User: A phenylalanine on an exposed strand marks this site on a toprim domain-containing protein from the Terrabacteria group.

The target: SDKKVRRYSMPAQGFAVLGKLDEASRAFVVGGLADGSSVHQSTGECVIVVVGENNIPKIIAQLQAYHPAVEFISAPDNDEAGLHAAKGSGTRWVVPMQNGDDWNDVFCKFGPEQVHVQLNAIKGFVFNH

The starting minibinder: MEEKIKKAVREIAEEYGETDKSVIKELQNLAIAVYELAEPEDAQLVFNLSKGPILVDIETEGDKLIMKKKPLN

The two are predicted to dock like this:
């Protein structure tokens, strides 16, 4: 719930790709498999599932190096940790409308059409030197 | 199928220099969770291992598990 600086005692483990990243123009990046499945099922978009929201910026940087033409959009939970990760990623970002929700919550409460609608509220990031 | 996935993940991780049992266990759990998705063929795994990231696909041929791998560069 607050900002934490994690020690580097644990290596980054892995992530899942739902869909075909090689064929995508963009991908959403989420912190949980249930969230990723909800987004992927609702939109058909490519989704990157990162273990731990604090790893979202690191995994985006990794993926941008290998897929520079793909836009990665941070889509974490709507909570302090999620917003911190989204804003730290240097990308456009979007969170669920209600405070405290994750994308699986949106899916279960309101259905896939609402997941698609809320994902369209992407917030811009302006890169400045 | 779960035990087959665990074995395959351990073998891949060890091939790429990873010996930390907690890391291997987390990768095993991730792979099992992905395999249990409704549409697991739409999923790919990336393992960030000591020698670098590798791409892993989970496939089945009847009751046979196939985990394909390649470096992600």
């Amino acid at each position: 719930s607050d900002k934490k600086v994690r020690r580097y005692s644990m290596p980054a483990q892995g992530f899942a790709v739902l869909g075909k990243l090689d064929e995508a123009s963009r991908a959403f990046v989420v912190g949980g498999l249930a969230d990723g499945s909800s987004v992927h099922q609702s939109t058909g978009e490519c989704v990157i599932v990162v273990v731990g929201e604090n790893n979202i910026p690191k995994i985006i940087a990794q993926l941008q190096a290998y897929h520079p033409a793909v836009e990665f959009i941070s889509a974490p939970d709507n909570d302090e940790a999620g917003l911190h990760a989204a804003k730290g990623s240097g990308t456009r970002w979007v969170v669920p409308m209600q405070n405290g929700d994750d994308w699986n919550d949106v899916f279960c409460k309101f259905g896939p059409e609402q997941v698609h609608v809320q994902l369209n509220a992407i917030k811009g990031f302006v890169f400045n030197h | 199928m779960e035990e087959k996935i665990k074995k395959a993940v351990r073998e891949i991780a060890e091939e790429y220099g990873e010996t930390d049992k907690s890391v291997i266990k987390e990768l095993q759990n991730l792979a099992i969770a992905v395999y249990e998705l409704a549409e697991p063929e739409d999923a790919q795994l990336v393992f960030n291992l000591s020698k670098g990231p590798i791409l892993v696909d989970i496939e089945t041929e009847g009751d046979k598990l196939i985990m394909k791998k390649k470096p992600l560069n």

How do they meet?

Advisor: All structures and binding changes here are computed predictions, not measurements. Binder Asp42, Gln44, Val46 and Asn48 pair backbones with target Gly19, Val17, Phe15 and Gln13, respectively. The binder's second helix lies against target Gln13, Gly14, Phe15 and Leu33.

User: True or false: Val23Lys + Val46Ile in the binder would favor binding.

Advisor: False; predicted binding is about the same, so the start remains the current lead. On the helix, Lys23 reaches target Gln13, where valine has no steady contact. Ile46, β-branched like valine, preserves the pairing and packing with target Phe15.

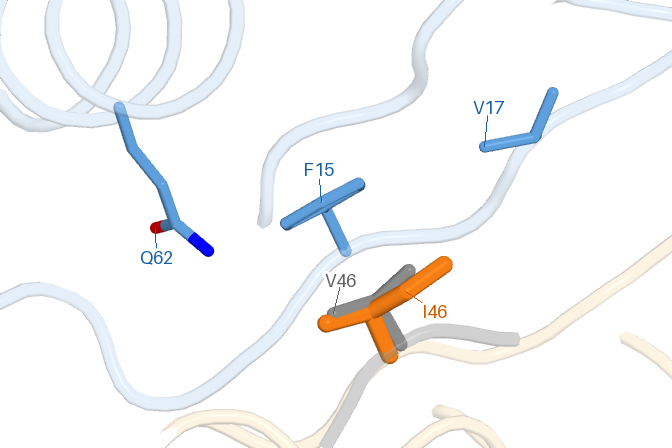
Val46Ile near target Phe15, Val17 and Gln62, with the old side chain gray, the new orange and target residues blue. Dashes in these pictures mark polar contacts in a single prediction; the text counts only contacts that most of the models share.

User: What happens to binding with Val23Phe + Asn48Glu?

Advisor: It likely drops sharply. Asn48 hydrogen-bonds to target Gln62, and a longer, charged glutamate may not fit there. This candidate cannot be placed reliably, so Phe23 could also be responsible.

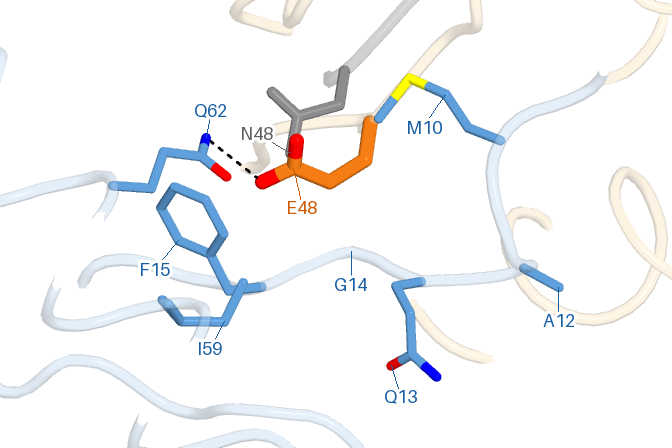
Asn48Glu near target Gln13, Phe15 and Gln62.

User: Is Leu30Ile + Val34Ala deleterious?

Advisor: Yes, predicted binding is weaker. On the helix, Leu30 covers target Gly14 and Phe15, and Val34 meets target Leu33. The new contacts are uncertain, but reshaping one side chain and shrinking the other may loosen this nonpolar patch.

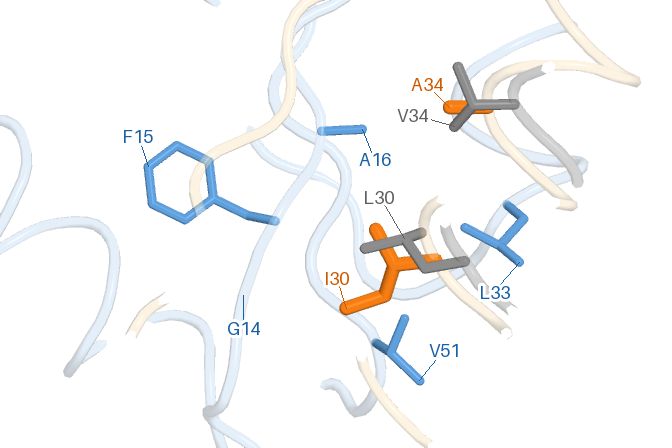
Leu30Ile + Val34Ala near target Gly14, Phe15 and Leu33.

User: True or false: Ala43Lys + Leu72Ile would favor binding.

Advisor: True, as modelled, and this becomes the current lead. In the binder's tail, Ile72 rests against target Tyr66, which leucine only brushes. Strand position 43 still just grazes target Val17 and Leu18, but binder Pro40 gains packing with target Leu18 and His40, and binder Asp42 with target Gly19. Either mutation could account for the gain.

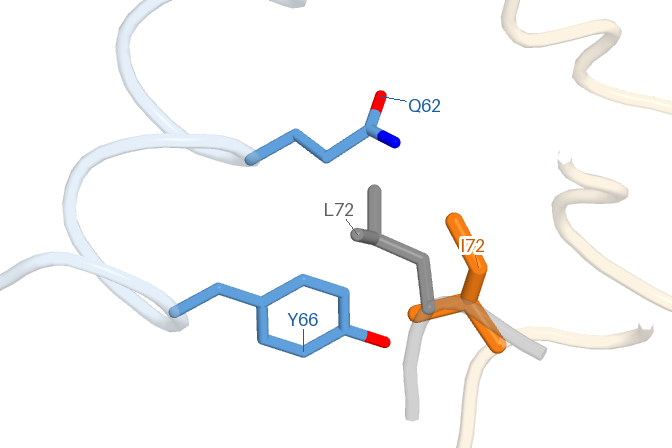
Leu72Ile near target Gln62 and Tyr66.

User: What happens with Leu27Phe + Phe47Tyr?

Advisor: Binding likely falls steeply. Helix residue Leu27 and strand residue Phe47 only skim target Gly14 and Gln13, respectively, and the candidate has no dependable placement. The contacts don't explain the loss.

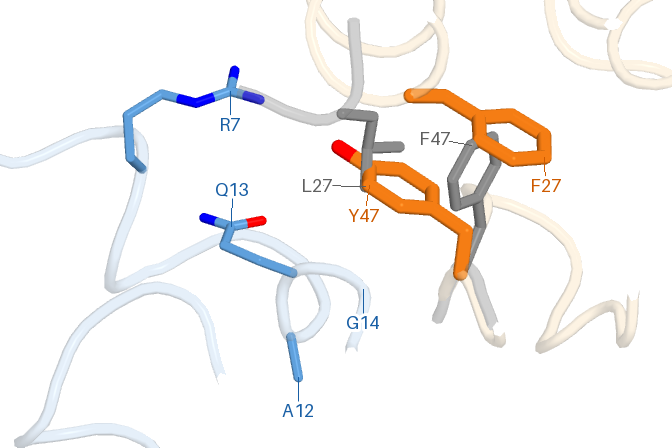
Leu27Phe + Phe47Tyr near target Ala12, Gln13 and Gly14.

User: Is Glu26Arg + Gln44Phe deleterious?

Advisor: No, it is predicted to be advantageous and becomes the current lead. Helix position 26 shifts from target Ala12 to Val51. Phe44 keeps the backbone bond to target Val17 and adds nonpolar packing there. Binder Asp42 gains a salt bridge to target Lys20, and binder Lys43 and Leu45 settle against target Leu18 and Ala16, although binder Leu30 leaves target Gly14. The mutations' contributions cannot be separated.

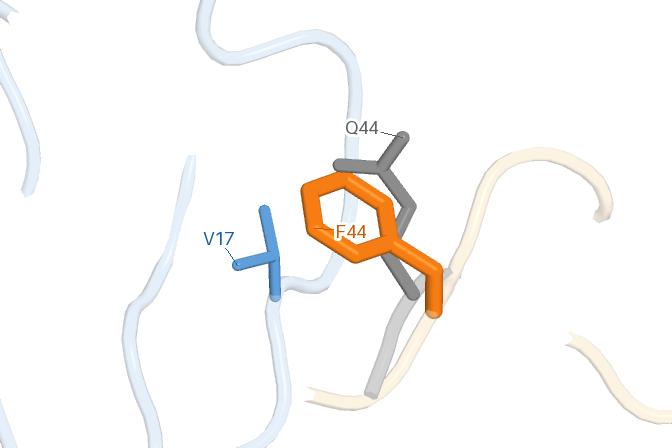
Gln44Phe beside target Val17.

User: True or false: Leu30Lys + Ala33Phe would favor binding.

Advisor: False; it is expected to disfavor binding strongly. Leu30 sits against target Phe15 and Val51, while Ala33 grazes target Leu33. The new arrangement is unclear, but burying a charge or crowding the helix face with a ring could be costly.

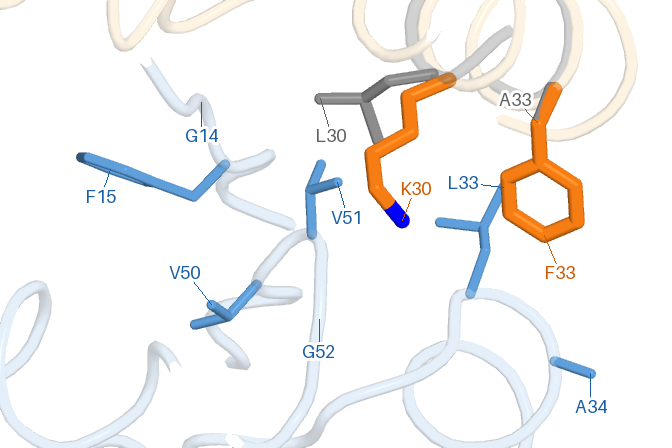
Leu30Lys + Ala33Phe, laid onto the earlier design's pose, near target Phe15, Leu33 and Val51.

User: What happens with Lys25Glu + Leu37Val + Phe44Gln?

Advisor: Binding likely goes far down. Loop position 37 still meets target Leu33, and helix position 25 has no steady contact either way. Gln44 keeps the backbone bond to target Val17 but loses the ring's packing. That may contribute, as may the charge reversal at 25.

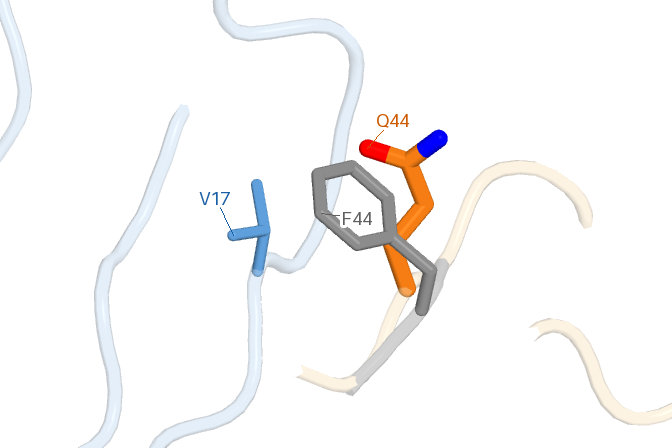
Phe44Gln beside target Val17.

User: Is Val34Thr + Ile72Leu deleterious?

Advisor: Yes, severely, by prediction. Val34 and Ile72 lie against target Leu33 and Tyr66, and their replacements cannot be located with confidence. Threonine's hydroxyl may suit the nonpolar patch poorly, though its effect is not isolated.

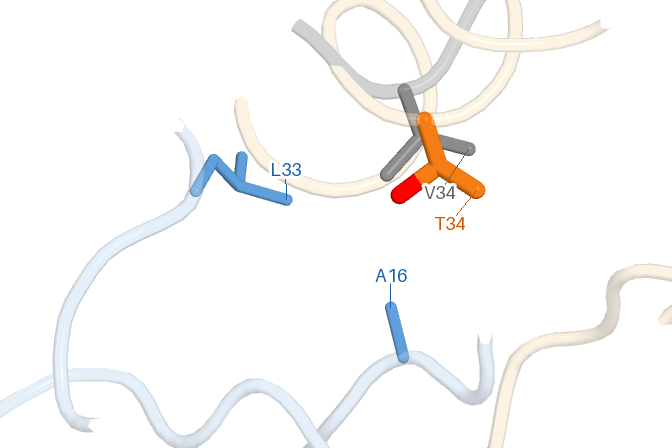
Val34Thr near target Ala16 and Leu33.

User: True or false: Leu27Asn + Lys43Trp would favor binding.

Advisor: False; computed binding is much weaker. In the current lead, Leu27 contacts target Gln13 and Lys43 contacts target Leu18. No trustworthy complex emerges, but asparagine may offer too little nonpolar surface, or tryptophan too much bulk.

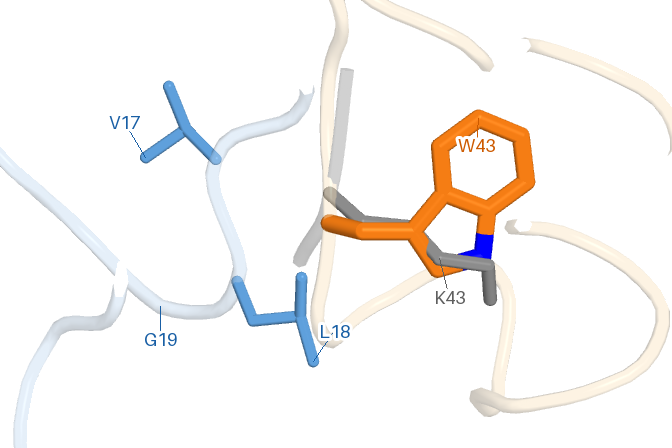
Lys43Trp near target Val17, Leu18 and Gly19.

User: What happens with Leu49Ile + Gly52Ala + Pro53Gly?

Advisor: Binding likely declines greatly. Loop residues Leu49 and Gly52 make no lasting target contact, and Pro53, on the second strand, only brushes target Gln62 and Tyr66. The new pose is uncertain. Because glycine and proline shape the backbone, the turn between strands may be disturbed.

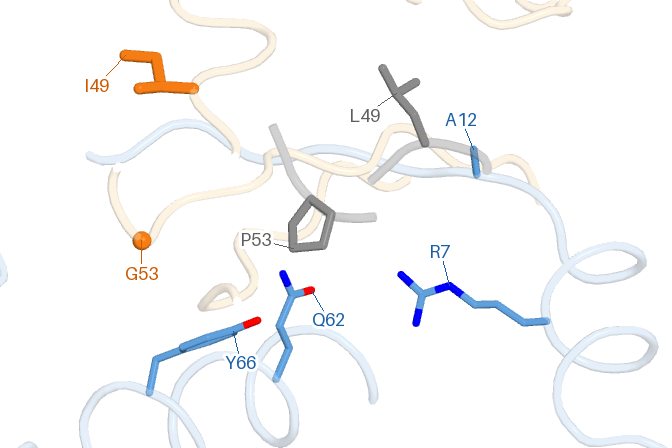
Leu49Ile + Pro53Gly, laid onto the earlier design's pose, near target Ala12, Gln62 and Tyr66.

User: Is Leu37Val + Phe44Gln + Ile72Leu deleterious?

Advisor: No, predicted binding improves, making this the current lead. Val37 retains the contact with target Leu33. Gln44 keeps the pairing and packing with target Val17, adds packing with target Lys20, and hydrogen-bonds to the target's Asp22 and Leu21 backbone, which a phenyl ring cannot do. Leu72 keeps target Tyr66 and adds target Gln62, plus a backbone hydrogen bond to target His67.

Elsewhere, binder Leu30 trades target Val51 for Gly14, binder Val34 trades target Leu33 for Ala16, binder Pro53 meets target Tyr66, and binder Asp42 loses its salt bridge. Leu37Val + Phe44Gln fares badly alongside Lys25Glu, which suggests that Glu25 hurts, Leu72 helps in this setting, or both.

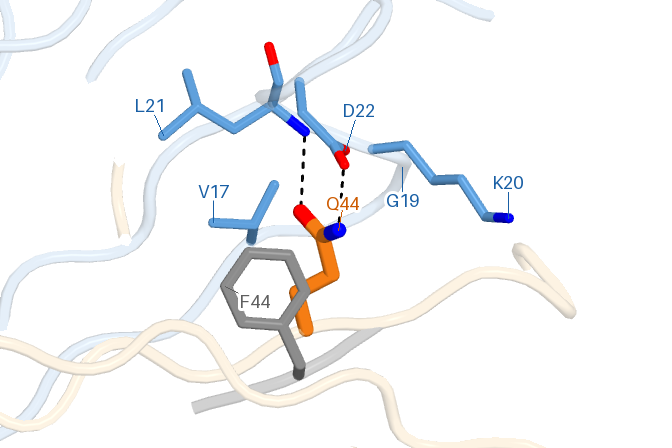
Phe44Gln near target Val17, Lys20, Leu21 and Asp22.

User: True or false: Glu39Thr + Lys43His + Val46Lys would favor binding.

Advisor: False; a large loss is predicted. Val46 pairs and packs with target Phe15, whereas loop residue Glu39 and strand residue Lys43 hardly touch the target. A charge against that ring is a plausible cause, though the candidate's contacts are unresolved.

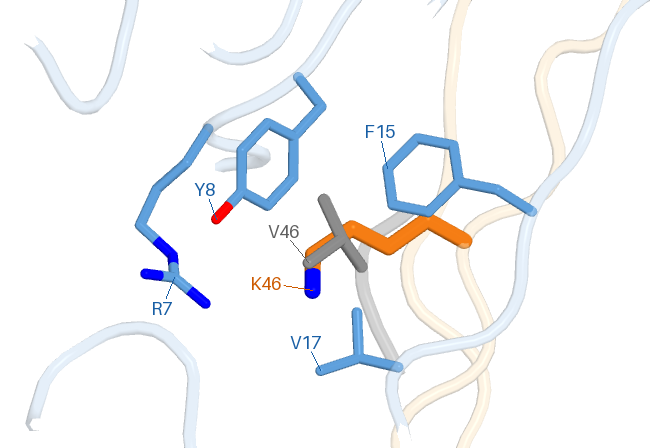
Val46Lys near target Tyr8, Phe15 and Val17.

User: What happens with Gln44Trp + Asn48Leu + Pro53Leu?

Advisor: Binding likely plunges, and no reliable pose remains. The replacements cannot reproduce the side-chain hydrogen bonding of Gln44 with target Leu21 and Asp22, or of Asn48 with target Ala12 and Gln62. That may matter, as may losing the rigid proline against target Tyr66.

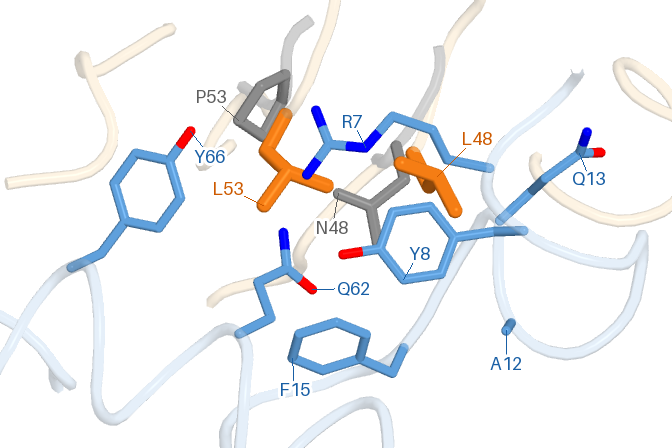
Asn48Leu + Pro53Leu, laid onto the earlier design's pose, near target Tyr8, Gln62 and Tyr66.

User: Is Asn48Asp + Leu72Ser deleterious?

Advisor: Yes, it is modelled as very harmful, with the new geometry in doubt. Aspartate matches asparagine's size but cannot donate a hydrogen bond to the backbone of target Ala12. Serine offers less surface than leucine to target Gln62 and Tyr66. Either could explain the loss.

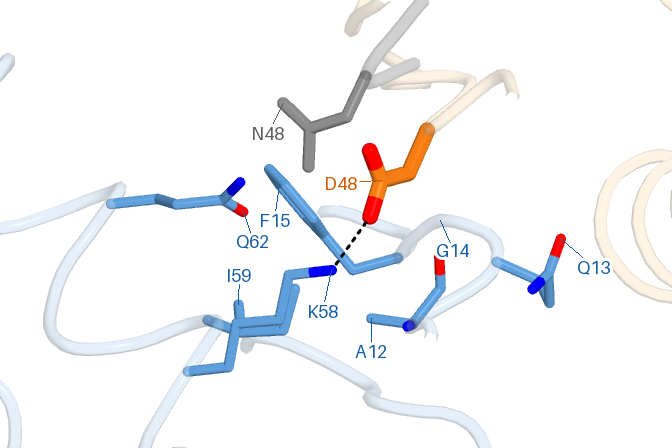
Asn48Asp near target Ala12, Gln13 and Gln62.

User: True or false: Glu18Ile + Glu39Asp would favor binding.

Advisor: False; expected binding is far weaker. Both sit in loops, with Glu18 skimming target Gln13 and Glu39 skimming target Ser37 and His40. The candidate has no clear placement, and such light contacts leave the result unexplained.

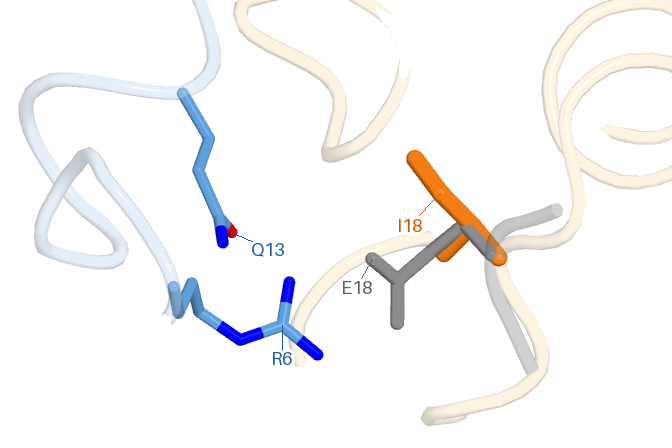
Glu18Ile, laid onto the earlier design's pose, near target Arg6 and Gln13.

User: Which design is best overall?

Advisor: The current lead, with a confidently modelled interface and far better predicted binding than the start. It carries Glu26Arg + Leu37Val + Ala43Lys, while positions 44 and 72 are back to their starting residues.

Its sequence: MEEKIKKAVREIAEEYGETDKSVIKRLQNLAIAVYEVAEPEDKQLVFNLSKGPILVDIETEGDKLIMKKKPLN

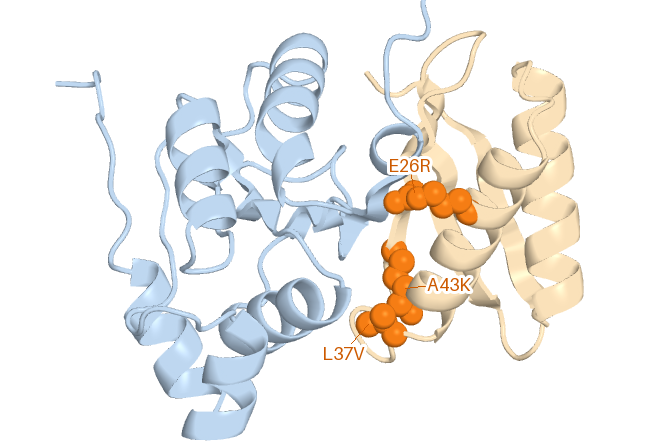
The final complex, with the target pale blue, the binder pale orange and side chains that differ from the start as orange spheres.

User: What does this target want from a binder?

Advisor: The predictions favor a strand that pairs with target Gln13 through Gly19, using binder positions 42, 44, 46 and 48. Valine or isoleucine suits 46, against target Phe15, and asparagine suits 48, between target Ala12 and Gln62. At 44, phenylalanine can cover target Val17, while glutamine, in a suitable background, also reaches target Leu21 and Asp22.

Around that strand, they favor nonpolar packing: binder Leu30 on target Phe15, Val34 on Ala16, Val37 on Leu33, Pro40 on Leu18, and Pro53 with leucine or isoleucine at 72 on Tyr66.

They disfavor candidates with lysine at binder position 30 or 46, alanine or threonine at 34, an acid or leucine at 48, or a remodelled turn at 52 and 53. Since every candidate combines mutations, these preferences are inferences, and even lightly contacting positions deserve caution.